A phenylalanine sits on a β-strand of holo-[acyl-carrier-protein] synthase from a Chloroflexota bacterium, its ring lying among valines, leucines and alanines. This largely hydrophobic surface, edged with polar and charged residues, is the site for a 94-residue minibinder.

Target sequence: MLRDPSYQHELPALGVDIVRVERIAGVLQRHPTRFEARVLTDAERSYVRARPENMAGRWAAKEAVSKVLGLGVRGIGWREIEIERLSTGQPMVRLHGNAALRAVQLGIAAIAVSITHEREYAVAVAFGQRTAIEA

Starting binder: MIVVDLELKDIDLTKKEVIALVGAGVDSGLDAYIEQRKENNKDDDEPFKVSVEFKISWKSGNGEERLTVKLKDVEVESLRELKDKFRDAFREAA

Predicted structure:
């Protein structure tokens, strides 16, 4: 889904997603290795370990980041949007492949992401940090 | 204008509950963004004008639900003031 690219005064690009944890739990129960293998990098799988809450957070984060990039799932793989876990527990976005190329095309230097869990949902918000472009 | 288009599936929540979830997420996300700017040596908060529209839709037991939260031409002196403006906008929409 493409957002209006017009920015006023270097505003951040913004993406939001909400995922119901129980929905993810159902998918993991039916397809425990296939779903994770399709969506997660090996590093992410070691953290998530098929736990539905963790998976829902990662899914929501990848969806939010894809909205910052102005892409649906078309043209990028979910593993191209990697959500690293810092030693502090803070999520950090690492882009690969076409997702990384898209960020460069948009002038986005970095993407900040926050994952929170409220009630039975995971909520992720992503903010794109613009590069200092001297065009 | 930044447009945040959120189409939720398999959600059985009231408008008030959705506002609370999205509002909390945006608040936390701005905190993360501010912290990342500091780590990238981008702490030059200058006044700016912002326009953002959150367009949220979902299907509940009451049929299709829609919600819009909008900030238009809002002048802020910092990202922290923007955070306060988002918080107020989501509370007002409730």

At the start, the binder's first strand runs along target Leu11, Leu14, Val16 and Ile18, and the following loop meets target Tyr121. Its first helix covers that phenylalanine, Phe127. Every effect on binding described here, like every structure, comes from computation rather than experiment. Each variant adds mutations to the working design, the best binder so far.

## Variant 1: Ser28 and Gln36

Changing serine 28 to aspartate and glutamine 36 to methionine, both in the first helix, is predicted to boost binding greatly. Ser28 only grazes the target, whereas Asp28 hydrogen-bonds to its Thr116. Gln36 rests on target Ala112, while the greasier Met36 also reaches Ala110, Ile111 and Gln129. The backbone at binder Gly25 and Gly29 gains hydrogen bonds to target Ser114, suggesting a better-seated helix. Both mutations are kept.

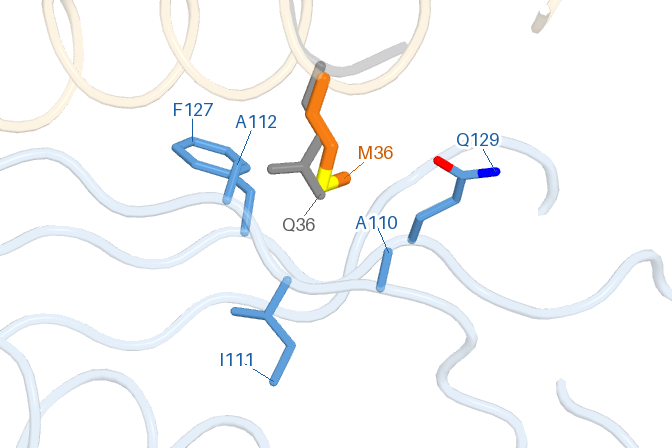
Glutamine 36 (old side chain, gray) to methionine (new, orange), with target Ala110, Ile111, Ala112 and Gln129 in blue. Throughout, dashed lines are the polar contacts of just the one model drawn; the description keeps to bonds found in a majority of the models.

## Variant 2: Val4 and Met36

With valine 4 to aspartate in the first strand and methionine 36 to phenylalanine, predicted affinity is far lower. The binder cannot be placed reliably, so its new contacts are unknown. A charge probably suits target Leu14 and Val16 poorly, and a rigid ring may not fit where methionine does.

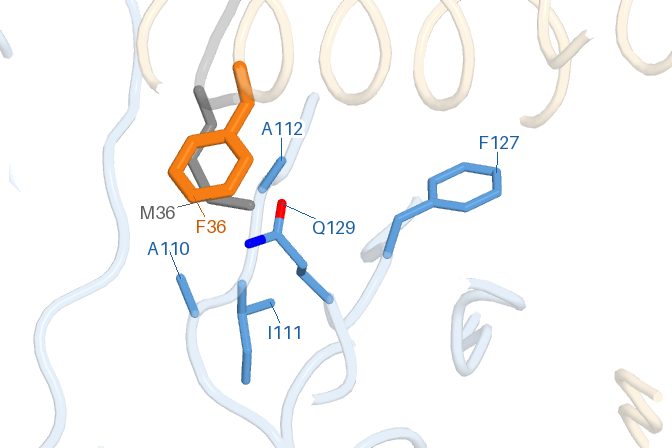
Methionine 36 to phenylalanine, with target Ala110, Ile111, Ala112 and Gln129.

## Variant 3: Gly29 and Lys42

Mutating glycine 29 to tyrosine in the first helix and lysine 42 to tyrosine in a loop is predicted to impair binding severely. No dependable arrangement emerges. Lys42 only brushes target Gln129, but Gly29 comes close enough for its backbone to bond with target Ser114, likely leaving little room for a ring.

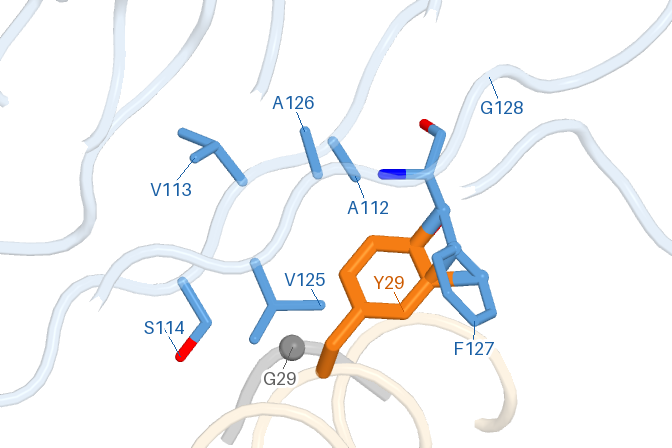
Glycine 29 to tyrosine, with target Ser114, Val125 and Phe127.

## Variant 4: Ile2 and Met36

The pairing of isoleucine 2 to leucine and methionine 36 to glutamine scores far below the working design. In the first strand, Leu2 keeps the contact with target Leu11. Gln36 retreats to target Ala112 alone, and that lost packing is the likelier cause. A new salt bridge from binder Asp10 to target Arg23 does not compensate.

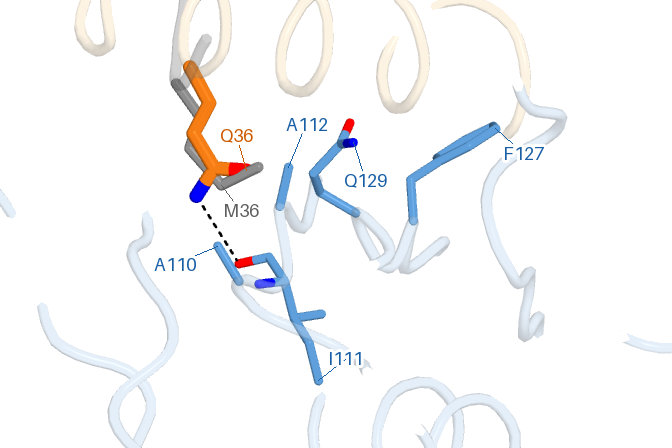
Methionine 36 to glutamine, with target Ala110, Ile111, Ala112 and Gln129.

## Variant 5: Leu21 and Leu82

With leucine 21 to arginine in the first helix and leucine 82 to phenylalanine in the second, the binder comes out far ahead in the prediction. Leu21 lies against target Glu118, Tyr121 and Val123. Arginine keeps the Val123 contact and forms a salt bridge with Glu118, a natural match for a partly greasy, partly acidic spot. Position 82 has no lasting target contact before or after, though it could act through the fold.

The binder also shifts. Its Ile2 gains target Pro12 and Leu14, and its Ile11 gains target Ile18, while its Asp28 and Tyr33 release target Thr116 and Ala112, respectively. This becomes the working design.

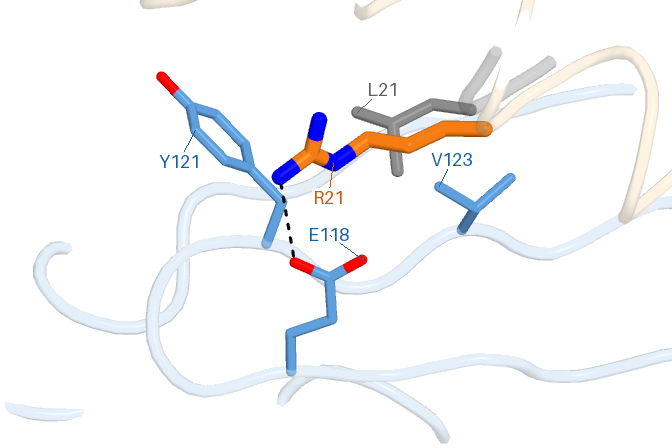
Leucine 21 to arginine, with target Glu118, Tyr121 and Val123.

## Variant 6: Leu8 and Phe54

The strand mutations leucine 8 to tryptophan and phenylalanine 54 to tyrosine are predicted to diminish binding sharply. Trp8 keeps target Ile18 and adds Val16, while Tyr54 keeps target Leu14 and loses Val16. Binder Ile2, Arg21 and Val22 also lose packing, so the added bulk may unsettle neighboring contacts.

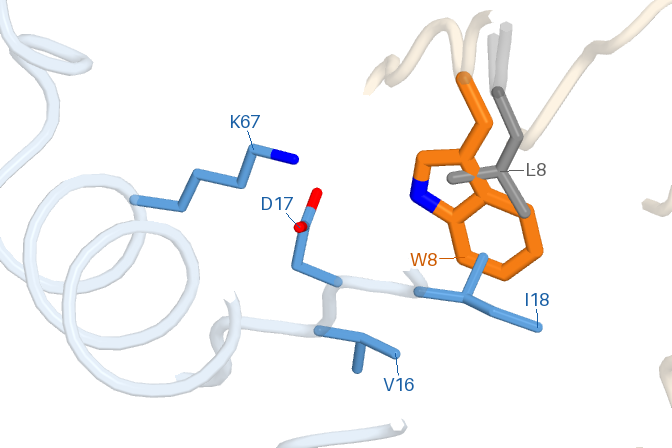
Leucine 8 to tryptophan, with target Val16, Asp17, Ile18 and Lys67.

## Variant 7: Arg37 and Phe86

After arginine 37 to lysine in the first helix and phenylalanine 86 to tyrosine in the second, predicted affinity is much lower. Lys37 preserves the salt bridge to target Glu10, but Tyr86 nearly loses target Leu14, perhaps because its hydroxyl fits poorly in nonpolar surroundings. Binder Asp10 and Lys42 also lose their salt bridges.

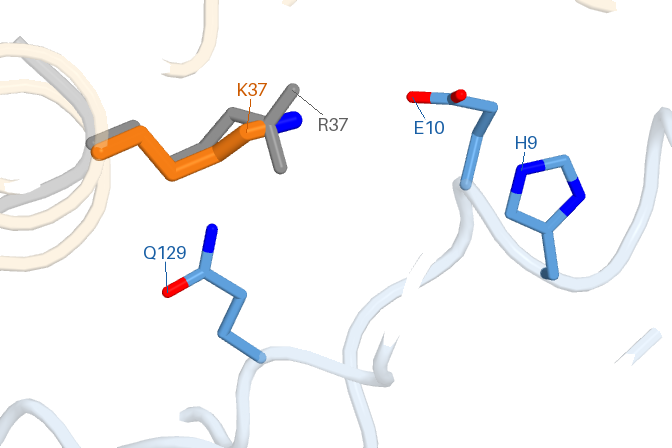
Arginine 37 to lysine, with target His9, Glu10 and Gln129.

## Variant 8: Ile11 and Asp12

A loop carrying isoleucine 11 to serine and aspartate 12 to threonine puts the binder far behind in the prediction. Ile11 nestles against target Ile18 and Tyr121, whereas the small, polar serine merely skims Tyr121. Thr12 keeps the backbone hydrogen bond to that tyrosine and adds another, apparently too little to offset the lost packing.

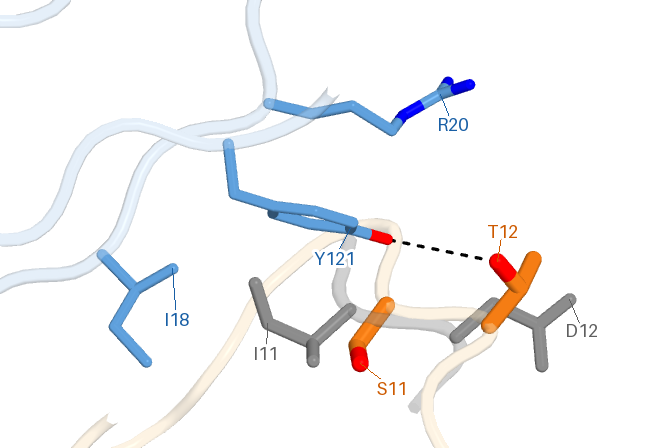
Isoleucine 11 to serine and aspartate 12 to threonine, with target Ile18, Arg20 and Tyr121.

## Variant 9: Glu35 and Val50

Changing glutamate 35 to tyrosine in the first helix and valine 50 to alanine in the second strand is predicted to impair binding greatly. Neither side chain at 35 steadily touches the target. Ala50 loses valine's contact with target Leu11, plausibly because it is too short, and the binder sits differently.

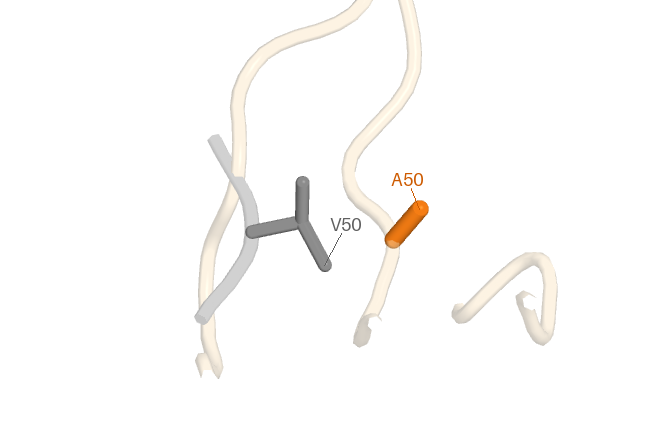
Valine 50 to alanine, with the old binder overlaid on the new pose and no target residue near enough to draw.

## Variant 10: Asp10 and Tyr33

The variant with aspartate 10 to asparagine in a loop and tyrosine 33 to glutamate in the first helix scores far below the working design. Its placement is uncertain. Asparagine lacks the charge that pairs with target Arg20, and glutamate lacks the ring that covers target Pro12, Phe127 and Gln129. Either loss could matter.

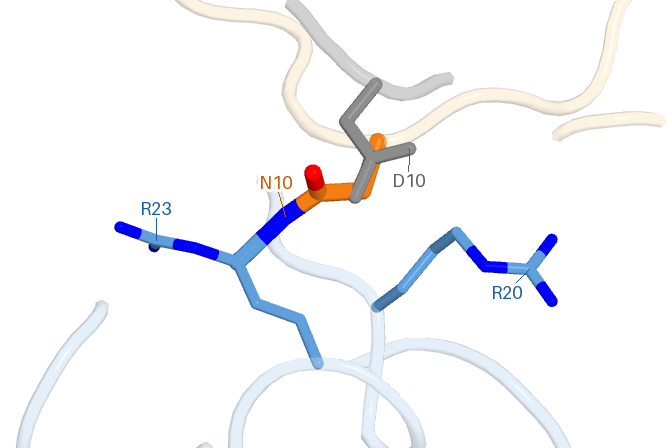
Aspartate 10 to asparagine, with target Arg20 and Arg23.

## Variant 11: Val4 and Leu79

Together, valine 4 to asparagine and leucine 79 to asparagine are predicted to diminish binding greatly. Val4 normally meets target Leu14, and Leu79, in the second helix, meets target His9. With polar amides in their place no trustworthy complex appears, possibly for want of that hydrophobic packing.

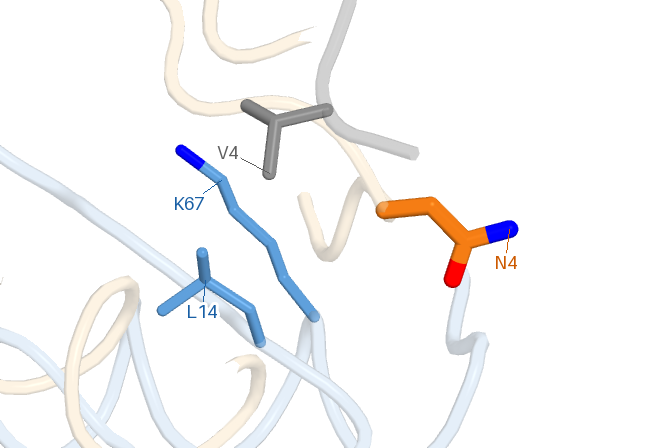
Valine 4 to asparagine, overlaid on the earlier pose, with target Leu14 and Lys67.

## Variant 12: Val26 and Tyr33

With valine 26 to lysine and tyrosine 33 to valine in the first helix, predicted affinity is far lower. The binding geometry is unresolved. Lysine would bring a charge against target Val125, and valine probably cannot span target Pro12, Phe127 and Gln129 as tyrosine does.

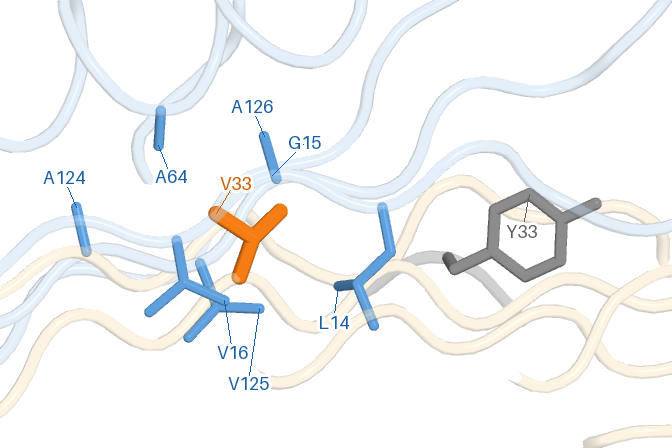
Tyrosine 33 to valine, overlaid on the earlier pose, with target Leu14, Val16 and Val125.

## Variant 13: Asp10 and Arg21

Combining aspartate 10 to isoleucine with arginine 21 to lysine leaves the binder far behind in the prediction. It finds no convincing position. Isoleucine cannot form the salt bridge to target Arg20, and lysine, though still positive, may not reproduce arginine's fit at target Glu118 and Val123.

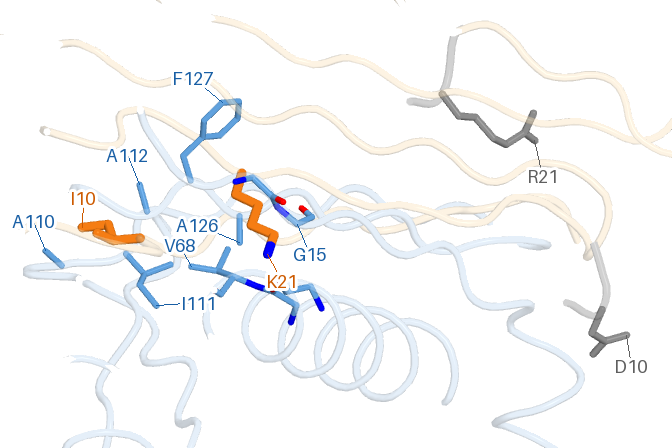
Aspartate 10 to isoleucine and arginine 21 to lysine, overlaid on the earlier pose, with target Leu14, Lys67, Ala112 and Phe127.

## Variant 14: Leu6 and Leu30

Mutating leucine 6 to valine in the first strand and leucine 30 to methionine in the first helix is predicted to improve binding. The shorter Val6 keeps target Lys67 but leaves target Val16, which binder Val22 now reaches. Met30 stays on target Phe127. The hydrophobic side chains may simply fit together better, and both mutations carry forward.

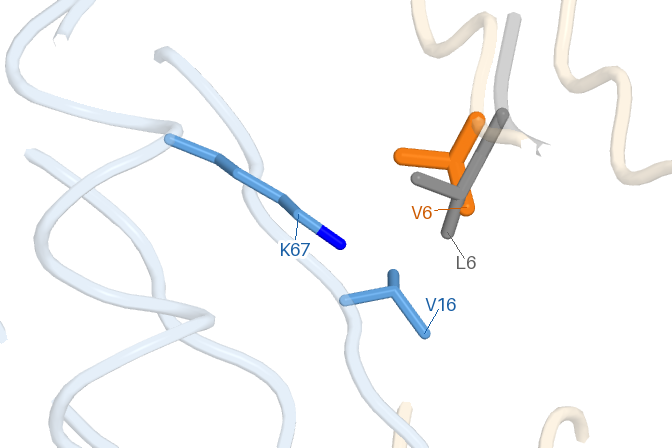
Leucine 6 to valine, with target Val16 and Lys67.

## Variant 15: Ala32 and Lys42

With alanine 32 to tyrosine in the first helix and lysine 42 to arginine, the variant scores far below the working design. Alanine scarcely reaches the target, while tyrosine presses against its Gln90, Val113 and Ser114. Arg42 loses the salt bridge to target Glu10, and binder Val22 loses target Ile18. These mixed changes do not clearly explain the drop.

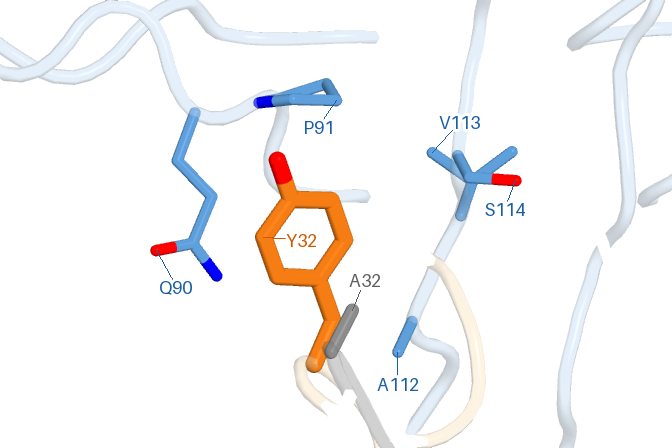
Alanine 32 to tyrosine, with target Gln90, Val113 and Ser114.

## Variant 16: Arg37 and Glu46

Changing arginine 37 to valine and, in a loop, glutamate 46 to lysine leaves predicted affinity about the same. Val37 still touches target Gln129, but binder positions 37 and 42 lose their salt bridges to target Glu10. Position 46, previously unengaged, gains a backbone hydrogen bond to target His9. The bridges seem dispensable or replaceable, and the working design stays as it is.

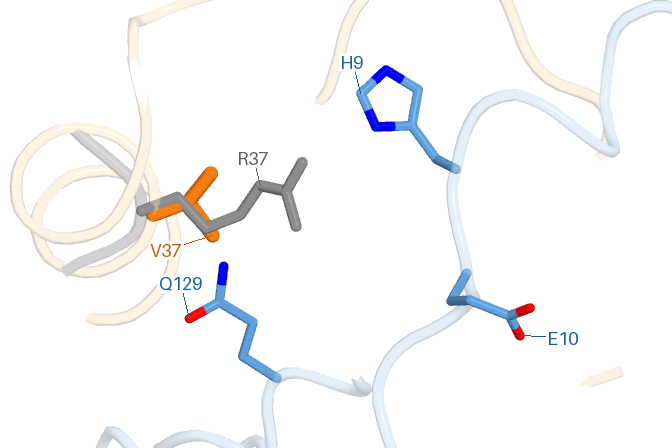
Arginine 37 to valine, with target His9, Glu10 and Gln129.

## Variant 17: Asp10 and Val26

The mutations aspartate 10 to valine and valine 26 to phenylalanine are predicted to impair binding severely. No reliable complex results. Target Arg20 would lose its acidic partner, and phenylalanine may be too large for valine's place against target Val125.

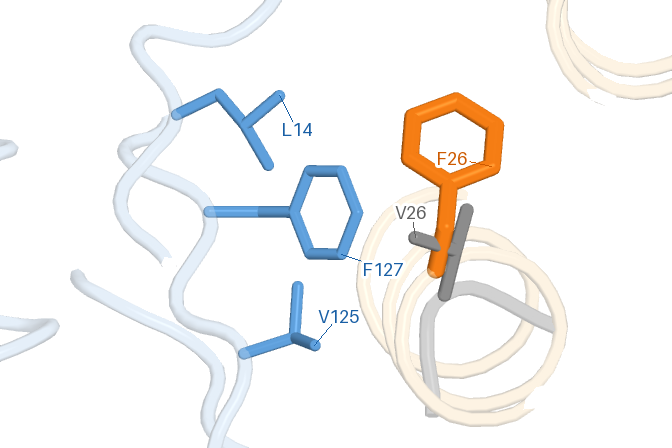
Valine 26 to phenylalanine, with target Leu14, Val125 and Phe127.

## Variant 18: Glu46 and Val50

With glutamate 46 to leucine and valine 50 to leucine, the binder comes out far behind in the prediction. Position 46 remains unengaged. Leu50 keeps target Leu11 and adds His9, but binder Phe48 loses its hold on Leu11, perhaps crowded out by the larger neighbor.

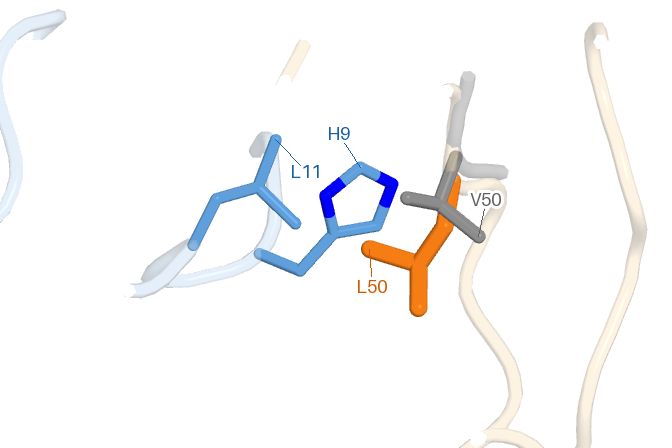
Valine 50 to leucine, with target His9 and Leu11.

## What the target wants

The best design is variant 14, which scores far above the start and carries Val6, Arg21, Asp28, Met30, Met36 and Phe82 in a confidently predicted interface.

Final binder: MIVVDVELKDIDLTKKEVIARVGAGVDDGMDAYIEMRKENNKDDDEPFKVSVEFKISWKSGNGEERLTVKLKDVEVESLREFKDKFRDAFREAA

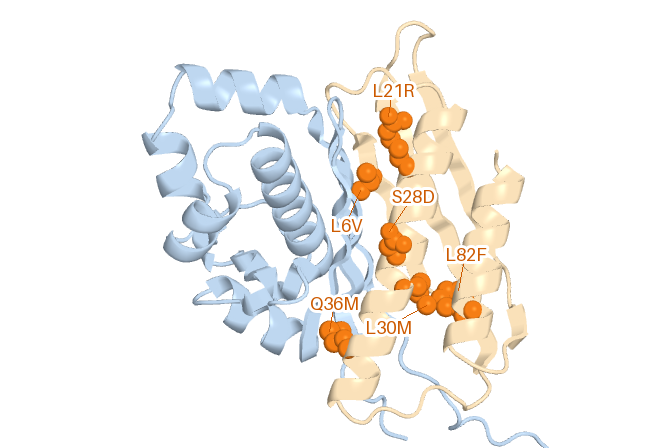
The final complex, with the target pale blue, the binder pale orange and side chains that differ from the start as orange spheres.

Because the mutations come in pairs, preferences at single positions are inferences. The predictions favor nonpolar side chains of well-matched size along target Leu11, Leu14, Val16 and Ile18, supplied by binder Val4, Leu8, Ile11, Val22, Phe48, Val50, Phe54 and Phe86. In the binder's first helix, they favor glycines at 25 and 29 beside target Ser114, valine at 26 against target Val125, methionine at 30 and tyrosine at 33 over target Phe127, and flexible methionine at 36 across target Ala110 to Ala112.

Among charges, they favor binder Arg21 facing target Glu118 and binder Asp10 facing target Arg20, while pairing with target Glu10 looks optional. They disfavor polar groups in the hydrophobic patch, smaller side chains at binder positions 11, 33 and 50, and extra bulk at 8, 26, 29, 32 and 50, even where it adds contacts.